Nanobody recognition of an elongation factor G domain

An aspartate, set beside a glycine in an acidic helical stretch, marks the site considered here on the elongation factor EFG domain-containing protein of an Actinomycetes bacterium. The binder was a 121-residue nanobody, edited one position at a time. All structures and binding outcomes below came from computation, and none was measured.

Target sequence: MAFKIAASMAFKKGVADASPIILEPIMELEISVPEEYMGDIIGDINSKRGKIISISAEKNNQLIKASVPQSETFNYAVDLKSMTQGRGIFRQKFSHYDELPHNLAEIIIEERKKQQDAE

Starting nanobody: QVQLQESGGGLVQPGGSLRLSCAASGRTEGILSASWFRQAPGKEREFVATAIWINGLAFYADSVQGRFTVSRDNAKNTVYLQMNSLKPEDTAVYYCAILVRYSPTSRERYWGQGTQVTVSS

A model of the two together, with the target as the first chain:
């Protein structure tokens, strides 16, 4: 299970309201690619709801550090090799949990309700 | 099926400024990023700058940080490179590149033809 459910408290006039917040694991990626692929990597990371943390020169390549939701990283090795014609390499590690965007959280909450009702 | 056309290159003296434009036409729905690269004679193509299409956030090579600004106009499908404090080392053919997403599994990169920038006293 890649997601984590947490409760939050929202206080309104005279009413305590607990609503679920879904947390998703965020991975830190270190990506090394030839300079010509920088635009592709940056654009692709953004399309995966990622954020670029840093870019630095590394001998003959560029080193890109990024944070990317784990759900977007399962096929990254294949994606990276395809985008970089086999020349890109990467490492990844778990970084932290972050709040899942509301629209995606609503979908997951609704799917779990349907699954629970069917059981 | 995206065509890219760069313009705005030319001859300028050191310390001068130029503004490059890259207009995208064709099937341009789904642009993810727009980038500038450059290639000097006898050298490999190098990264200059990228703008993320949806929010305009920009990233730069160290060699141009603080002197160049990339921006885009979503309505015109155009990316710009404002180049200030130009140096002879900035002399190169400048290319724009656009990464386009057509489906969850299909992305393509398109290149322009290039525009010459010459910085010479």
């Amino acid at each position: 299970m890649a997601f984590k459910i947490a409760a939050s408290m929202a206080f309104k006039k005279g009413v305590a309201d607990a609503s679920p917040i879904i947390l998703e694991p965020i991975m830190e990626l270190e990506i090394s690619v030839p300079e010509e692929y920088m635009g592709d990597i940056i654009g692709d990371i953004n399309s995966k709801r990622g954020k670029i943390i840093s870019i630095s020169a590394e001998k003959n390549n560029q080193l890109i550090k990024a944070s990317v939701p784990q759900s977007e990283t399962f096929n990254y090795a294949v994606d990276l090799k395809s985008m970089t014609q086999g020349r890109g390499i990467f490492r990844q590690k778990f970084s932290h949990y972050d709040e899942l965007p509301h629209n995606l959280a609503e979908i997951i909450i609704e799917e779990r309700k349907k699954q629970q009702d069917a059981e | 099926q995206v065509q890219l056309q760069e313009s705005g290159g030319g001859l300028v003296q050191p310390g001068g400024s130029l503004r490059l434009s890259c207009a995208a036409s064709g099937r341009t729905e789904g642009i993810l990023s727009a980038s500038w690269f450059r290639q000097a004679p006898g050298k490999e193509r190098e990264f200059v700058a990228t703008a993320i299409w949806i929010n305009g956030l920009a990233f730069y090579a160290d060699s141009v940080q603080g002197r160049f600004t990339v921006s885009r106009d979503n309505a015109k499908n155009t990316v710009y490179l404002q180049m200030n404090s130009l140096k002879p080392e900035d002399t190169a053919v400048y290319y724009c590149a656009i990464l386009v997403r057509y489906s969850p599994t299909s992305r393509e990169r398109y290149w322009g033809q290039g525009t010459q920038v010459t910085v010479s006293s």

Residues are numbered sequentially along each chain, not by an antibody convention. Edits always refer to the nanobody, whose three binding loops are CDR1, CDR2 and CDR3.

Round 1. Ser33→Pro, in CDR1, was predicted to impair binding. Neither the starting design nor the variant could be placed reliably on the target, so no contact explained the difference. Serine stayed.

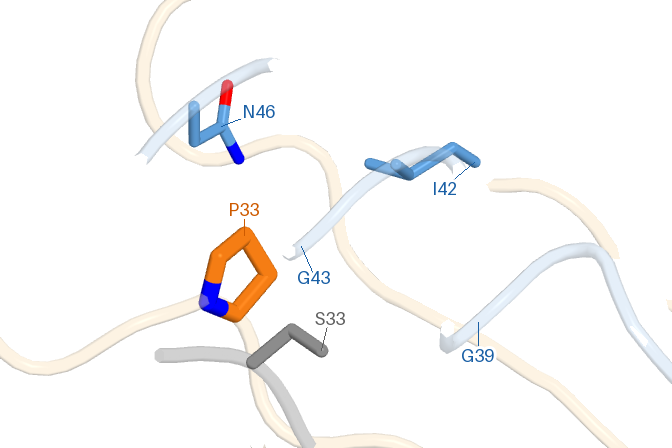
Ser33→Pro near target Gly39, Ile42, Gly43 and Asn46, with the old side chain gray, the new one orange and target residues blue. Only one of the repeated predictions is pictured each time, with dashes for its possible hydrogen bonds; the text follows the consensus of the predictions, so the two can differ.

Round 2. With Arg101→Lys in CDR3, computed binding went up, and the variant became the best design so far. The nanobody now had a defined pose, although Lys101 itself held no lasting contact with the target. Since the charge was unchanged, the benefit may have come indirectly, through the shape of the loop.

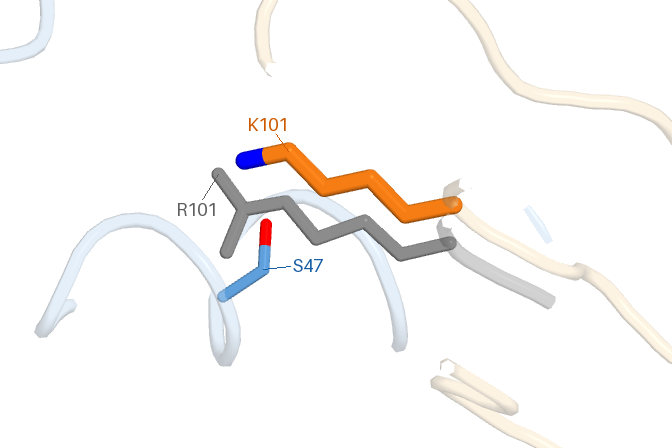
Arg101→Lys near target Ser47.

Round 3. Ile52→Arg, in CDR2, was predicted to be severely damaging and was discarded. The isoleucine had rested against target Ile42 and Asn46, and with arginine no reliable pose remained. A long, charged side chain probably suited this partly nonpolar surface poorly.

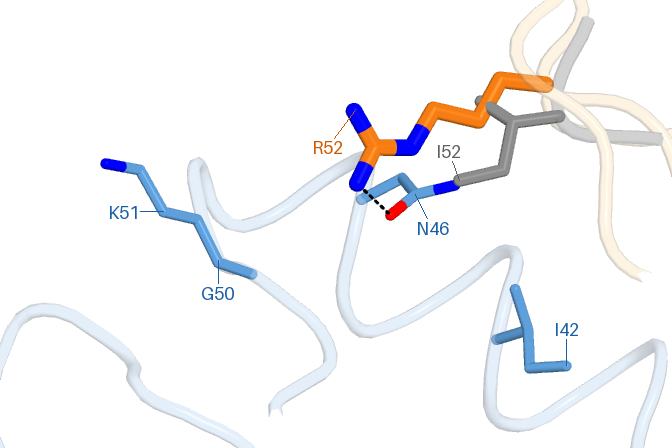
Ile52→Arg with target Ile42, Asn46, Gly50 and Lys51.

Round 4. Ser33→Val sent computed binding sharply down, and serine was again retained. It had formed a hydrogen bond to the backbone of target Gly39, whereas the valine variant had no dependable placement. Valine and proline both lack a hydroxyl, which suggested that this position needed a small hydrogen-bonding group.

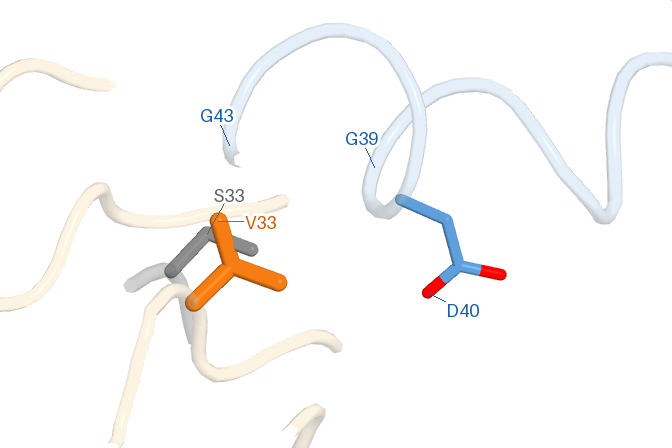
Ser33→Val with target Gly39, Asp40 and Gly43.

Round 5. Arg107→Gln, in CDR3, was predicted to impair binding greatly and was rejected. Arginine had made a salt bridge with target Asp44, despite lying near the positive Lys48. With neutral glutamine the pose became uncertain, so the attraction apparently mattered more than the nearby repulsion.

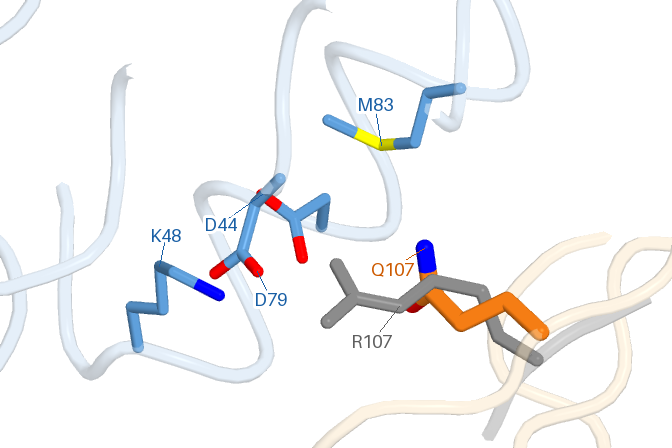
Arg107→Gln with target Asp44, Lys48, Asp79 and Met83.

Round 6. Computed binding fell steeply with Leu32→Ser in CDR1, and leucine was kept. It had lain against target Gly43 and Ser47, small residues that leave room for a partner's side chain to approach the helix. Serine was probably too short and polar to cover them, and the variant lacked a clear pose.

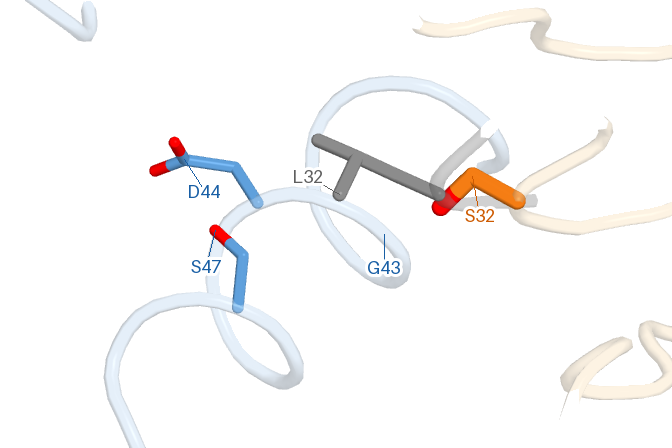
Leu32→Ser with target Gly43, Asp44 and Ser47.

Round 7. Leu99→His, in CDR3, was predicted to be highly damaging and was dropped. Leucine had been in contact with target Asp40 and Gly43, but the histidine variant could not be positioned with confidence. Burying a polar ring here may have been costly, even beside an aspartate.

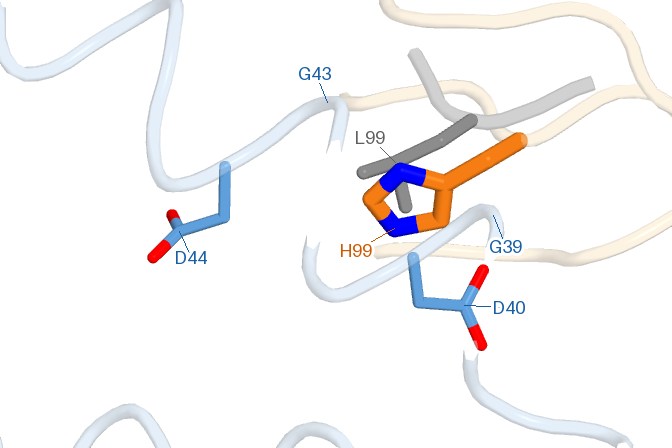
Leu99→His with target Gly39, Asp40, Gly43 and Asp44.

Round 8. Leu57→Glu, in CDR2, was predicted to improve binding greatly and joined Lys101 in the best design so far. Neither side chain touched the target consistently, and the nanobody's Phe59 even lost its contact with target Ile55. The contacts therefore left this large gain unexplained.

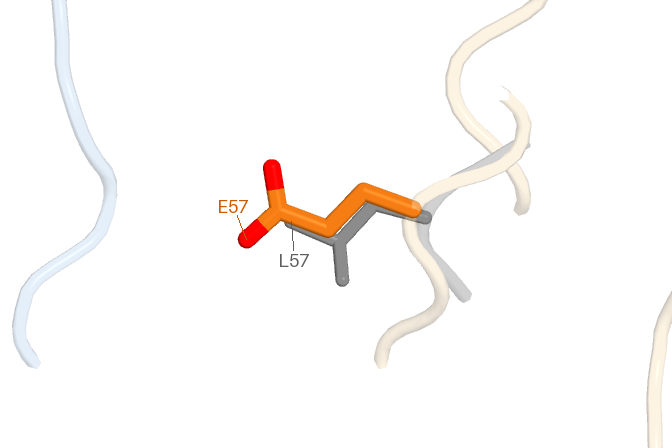
Leu57→Glu, with no target residue close enough to be drawn.

Round 9. Leu32→Tyr was predicted to weaken binding severely, so leucine remained. Its fit against target Gly43 and Ser47 gave way to an unresolved pose. Taken with the serine result, this suggested a preference for a nonpolar side chain of moderate size.

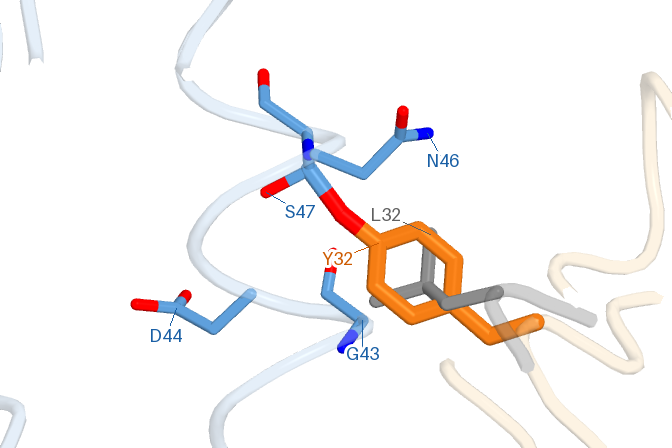
Leu32→Tyr with target Gly43, Asp44, Asn46 and Ser47.

Round 10. After Thr50→Asn in CDR2, computed binding dropped markedly, and the edit was set aside. Both residues touched target Ile42, and the nanobody's Phe59 regained Ile55, so lost contacts did not account for the result. Possibly an amide was a poorer neighbour for isoleucine than threonine's methyl group.

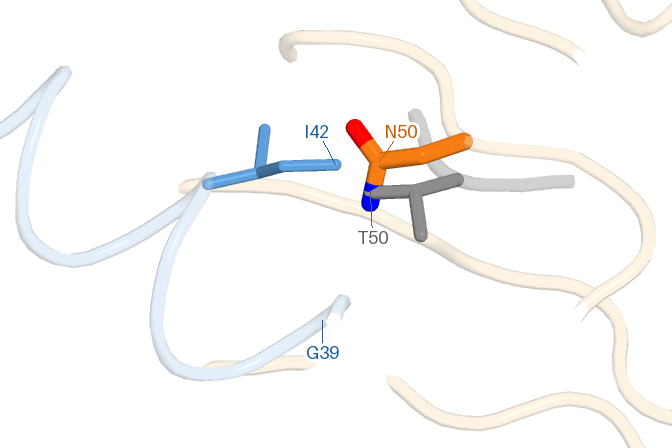
Thr50→Asn with target Gly39 and Ile42.

Round 11. Leu99→Phe was predicted to be advantageous and was carried forward. Phenylalanine kept the contact with target Asp40 and also reached Met83, whose sulfur-containing side chain is a good partner for an aromatic ring. Elsewhere, the nanobody's Thr50 met target Gly39, and its Arg107 settled against target Asp79 and formed a salt bridge with it. The larger ring seemed to seat the whole interface more fully.

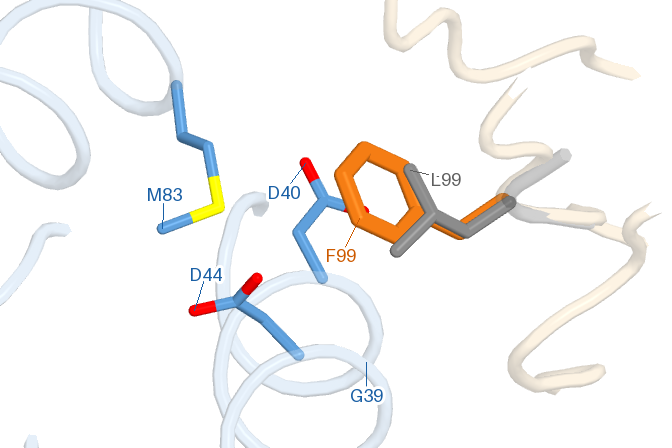
Leu99→Phe with target Gly39, Asp40, Asp44 and Met83.

Round 12. Phe99→Ile lowered computed binding, and phenylalanine stayed. Isoleucine touched target Gly39 and Asp40 but no longer Met83. The nanobody's Arg107 leaned onto target Asp44 and lost Asp79, while its Thr50 lost target Gly39. This reversal of the previous gains supported the idea that position 99 needed reach as well as nonpolar character.

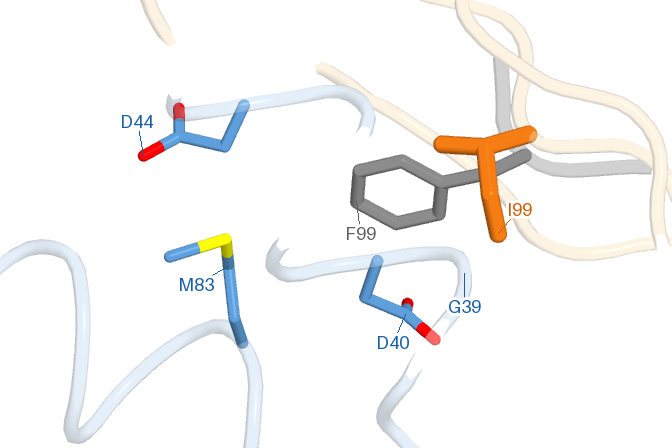
Phe99→Ile with target Gly39, Asp40, Asp44 and Met83.

Round 13. Arg109→Gly, in CDR3, was predicted to do great damage to binding and was not adopted. Arginine had formed salt bridges with target Glu36 and Asp40, donated a hydrogen bond to the Glu36 backbone, and lain against Tyr37 and Asp40. Glycine could supply none of these side-chain interactions, which probably explained why no credible pose survived.

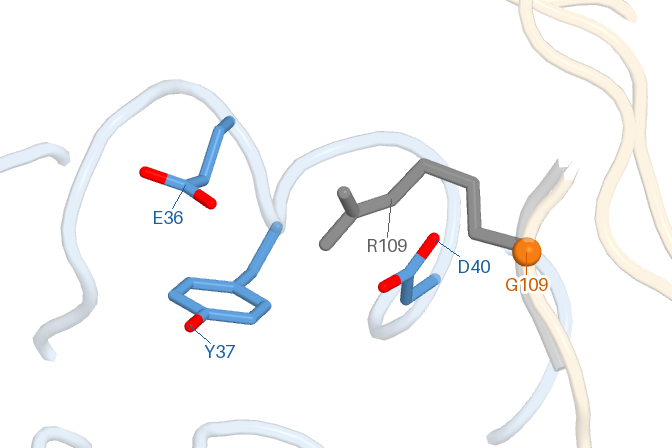
Arg109→Gly, laid onto the earlier design's pose, with target Glu36, Tyr37 and Asp40.

Round 14. Phe59→Tyr, in CDR2, was predicted to be tolerated, without displacing the best design so far. In that design Phe59 covered target Ile42, Ile52 and Ile55, and tyrosine did the same, its hydroxyl apparently adding little. The nanobody's Thr50 lost target Gly39, while its Glu46 moved away from the like-charged target Glu35.

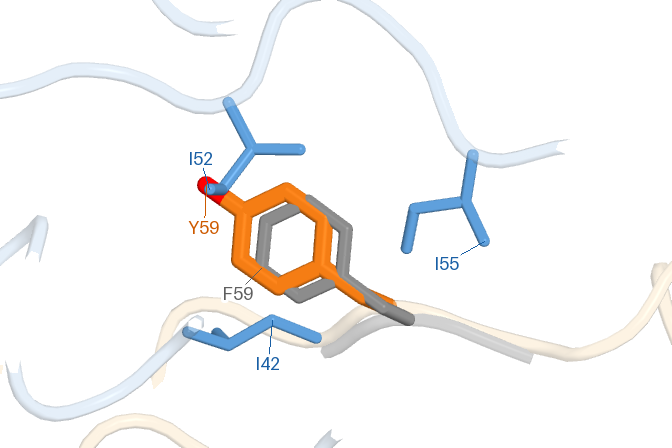
Phe59→Tyr with target Ile42, Ile52 and Ile55.

Round 15. With Phe59→Asp, computed binding went far down, and the edit was abandoned. A short carboxylate replaced the ring that had covered the three target isoleucines, and the pose was no longer well defined. Such a nonpolar patch would offer little compensation for stripping water from a charge.

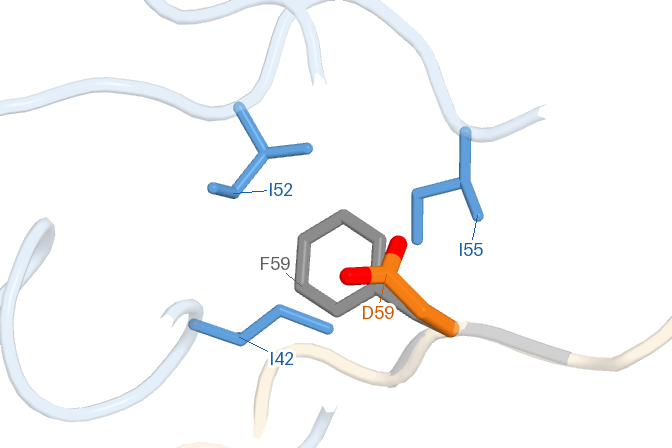
Phe59→Asp, laid onto the earlier design's pose, with target Ile42, Ile52 and Ile55.

Round 16. Phe59→Ile left computed binding essentially unchanged, so phenylalanine was retained. All three target isoleucines remained in contact, suggesting that nonpolar bulk mattered more than aromaticity. The nanobody's Phe47 gained target Ile55, and its Arg109 traded the salt bridge with target Glu36 for simple packing. Its Thr50 and Glu46 shifted as in round 14.

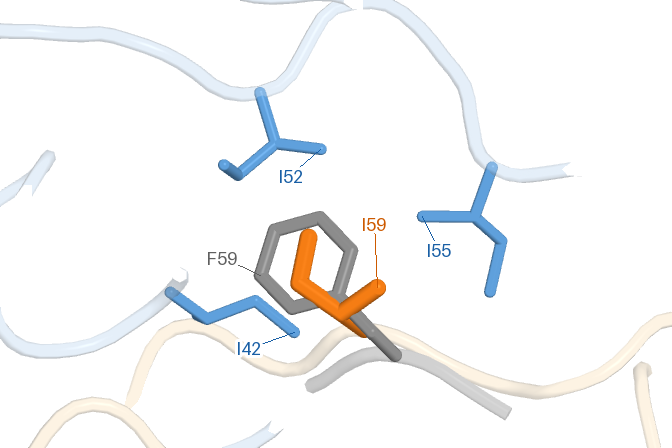
Phe59→Ile with target Ile42, Ile52 and Ile55.

Round 17. Ile52→Leu was predicted to be neutral and was not carried forward. Leucine, similar in size and character, preserved the contacts with target Ile42 and Asn46. The nanobody's Thr50 lost target Gly39 and its Arg109 lost the salt bridge to target Glu36, with no evident net cost.

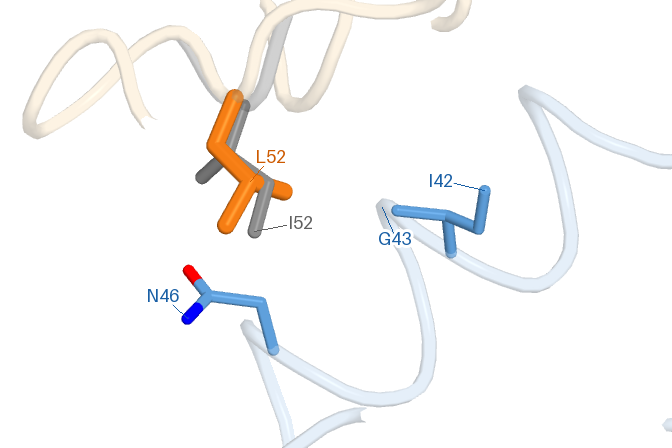
Ile52→Leu with target Ile42, Gly43 and Asn46.

The best design overall was that of round 11, combining Arg101→Lys, Leu57→Glu and Leu99→Phe. It had a confidently modelled interface and was predicted to bind far better than the starting nanobody.

Final nanobody: QVQLQESGGGLVQPGGSLRLSCAASGRTEGILSASWFRQAPGKEREFVATAIWINGEAFYADSVQGRFTVSRDNAKNTVYLQMNSLKPEDTAVYYCAIFVKYSPTSRERYWGQGTQVTVSS

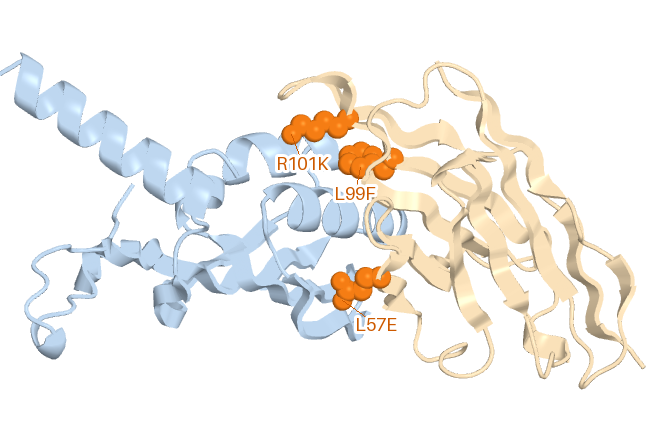
The final complex, with the target pale blue, the nanobody pale orange and the side chains that differ from the start as orange spheres.

The predictions favored a binder that answered the target's acidic residues with two arginines: Arg109 for Glu36 and Asp40, and Arg107 for Asp44 and Asp79. They favored phenylalanine at binder position 99, reaching target Met83. Along the target helix, they preferred a small hydroxyl at binder position 33 for the Gly39 backbone and leucine at position 32 over Gly43 and Ser47. The target's isoleucine patch was best served by threonine at binder position 50, isoleucine or leucine at 52, and a bulky, largely nonpolar residue at 59. The binder's framework Phe37 and Phe47, never edited, added contacts with target Glu35, Glu36 and Met38, while its Glu57 and Lys101 helped for reasons the contacts did not reveal. The predictions argued against removing either arginine or the Ser33 hydroxyl, placing charges against the isoleucine patch, and introducing polar groups at binder positions 32 and 99 or an amide at 50.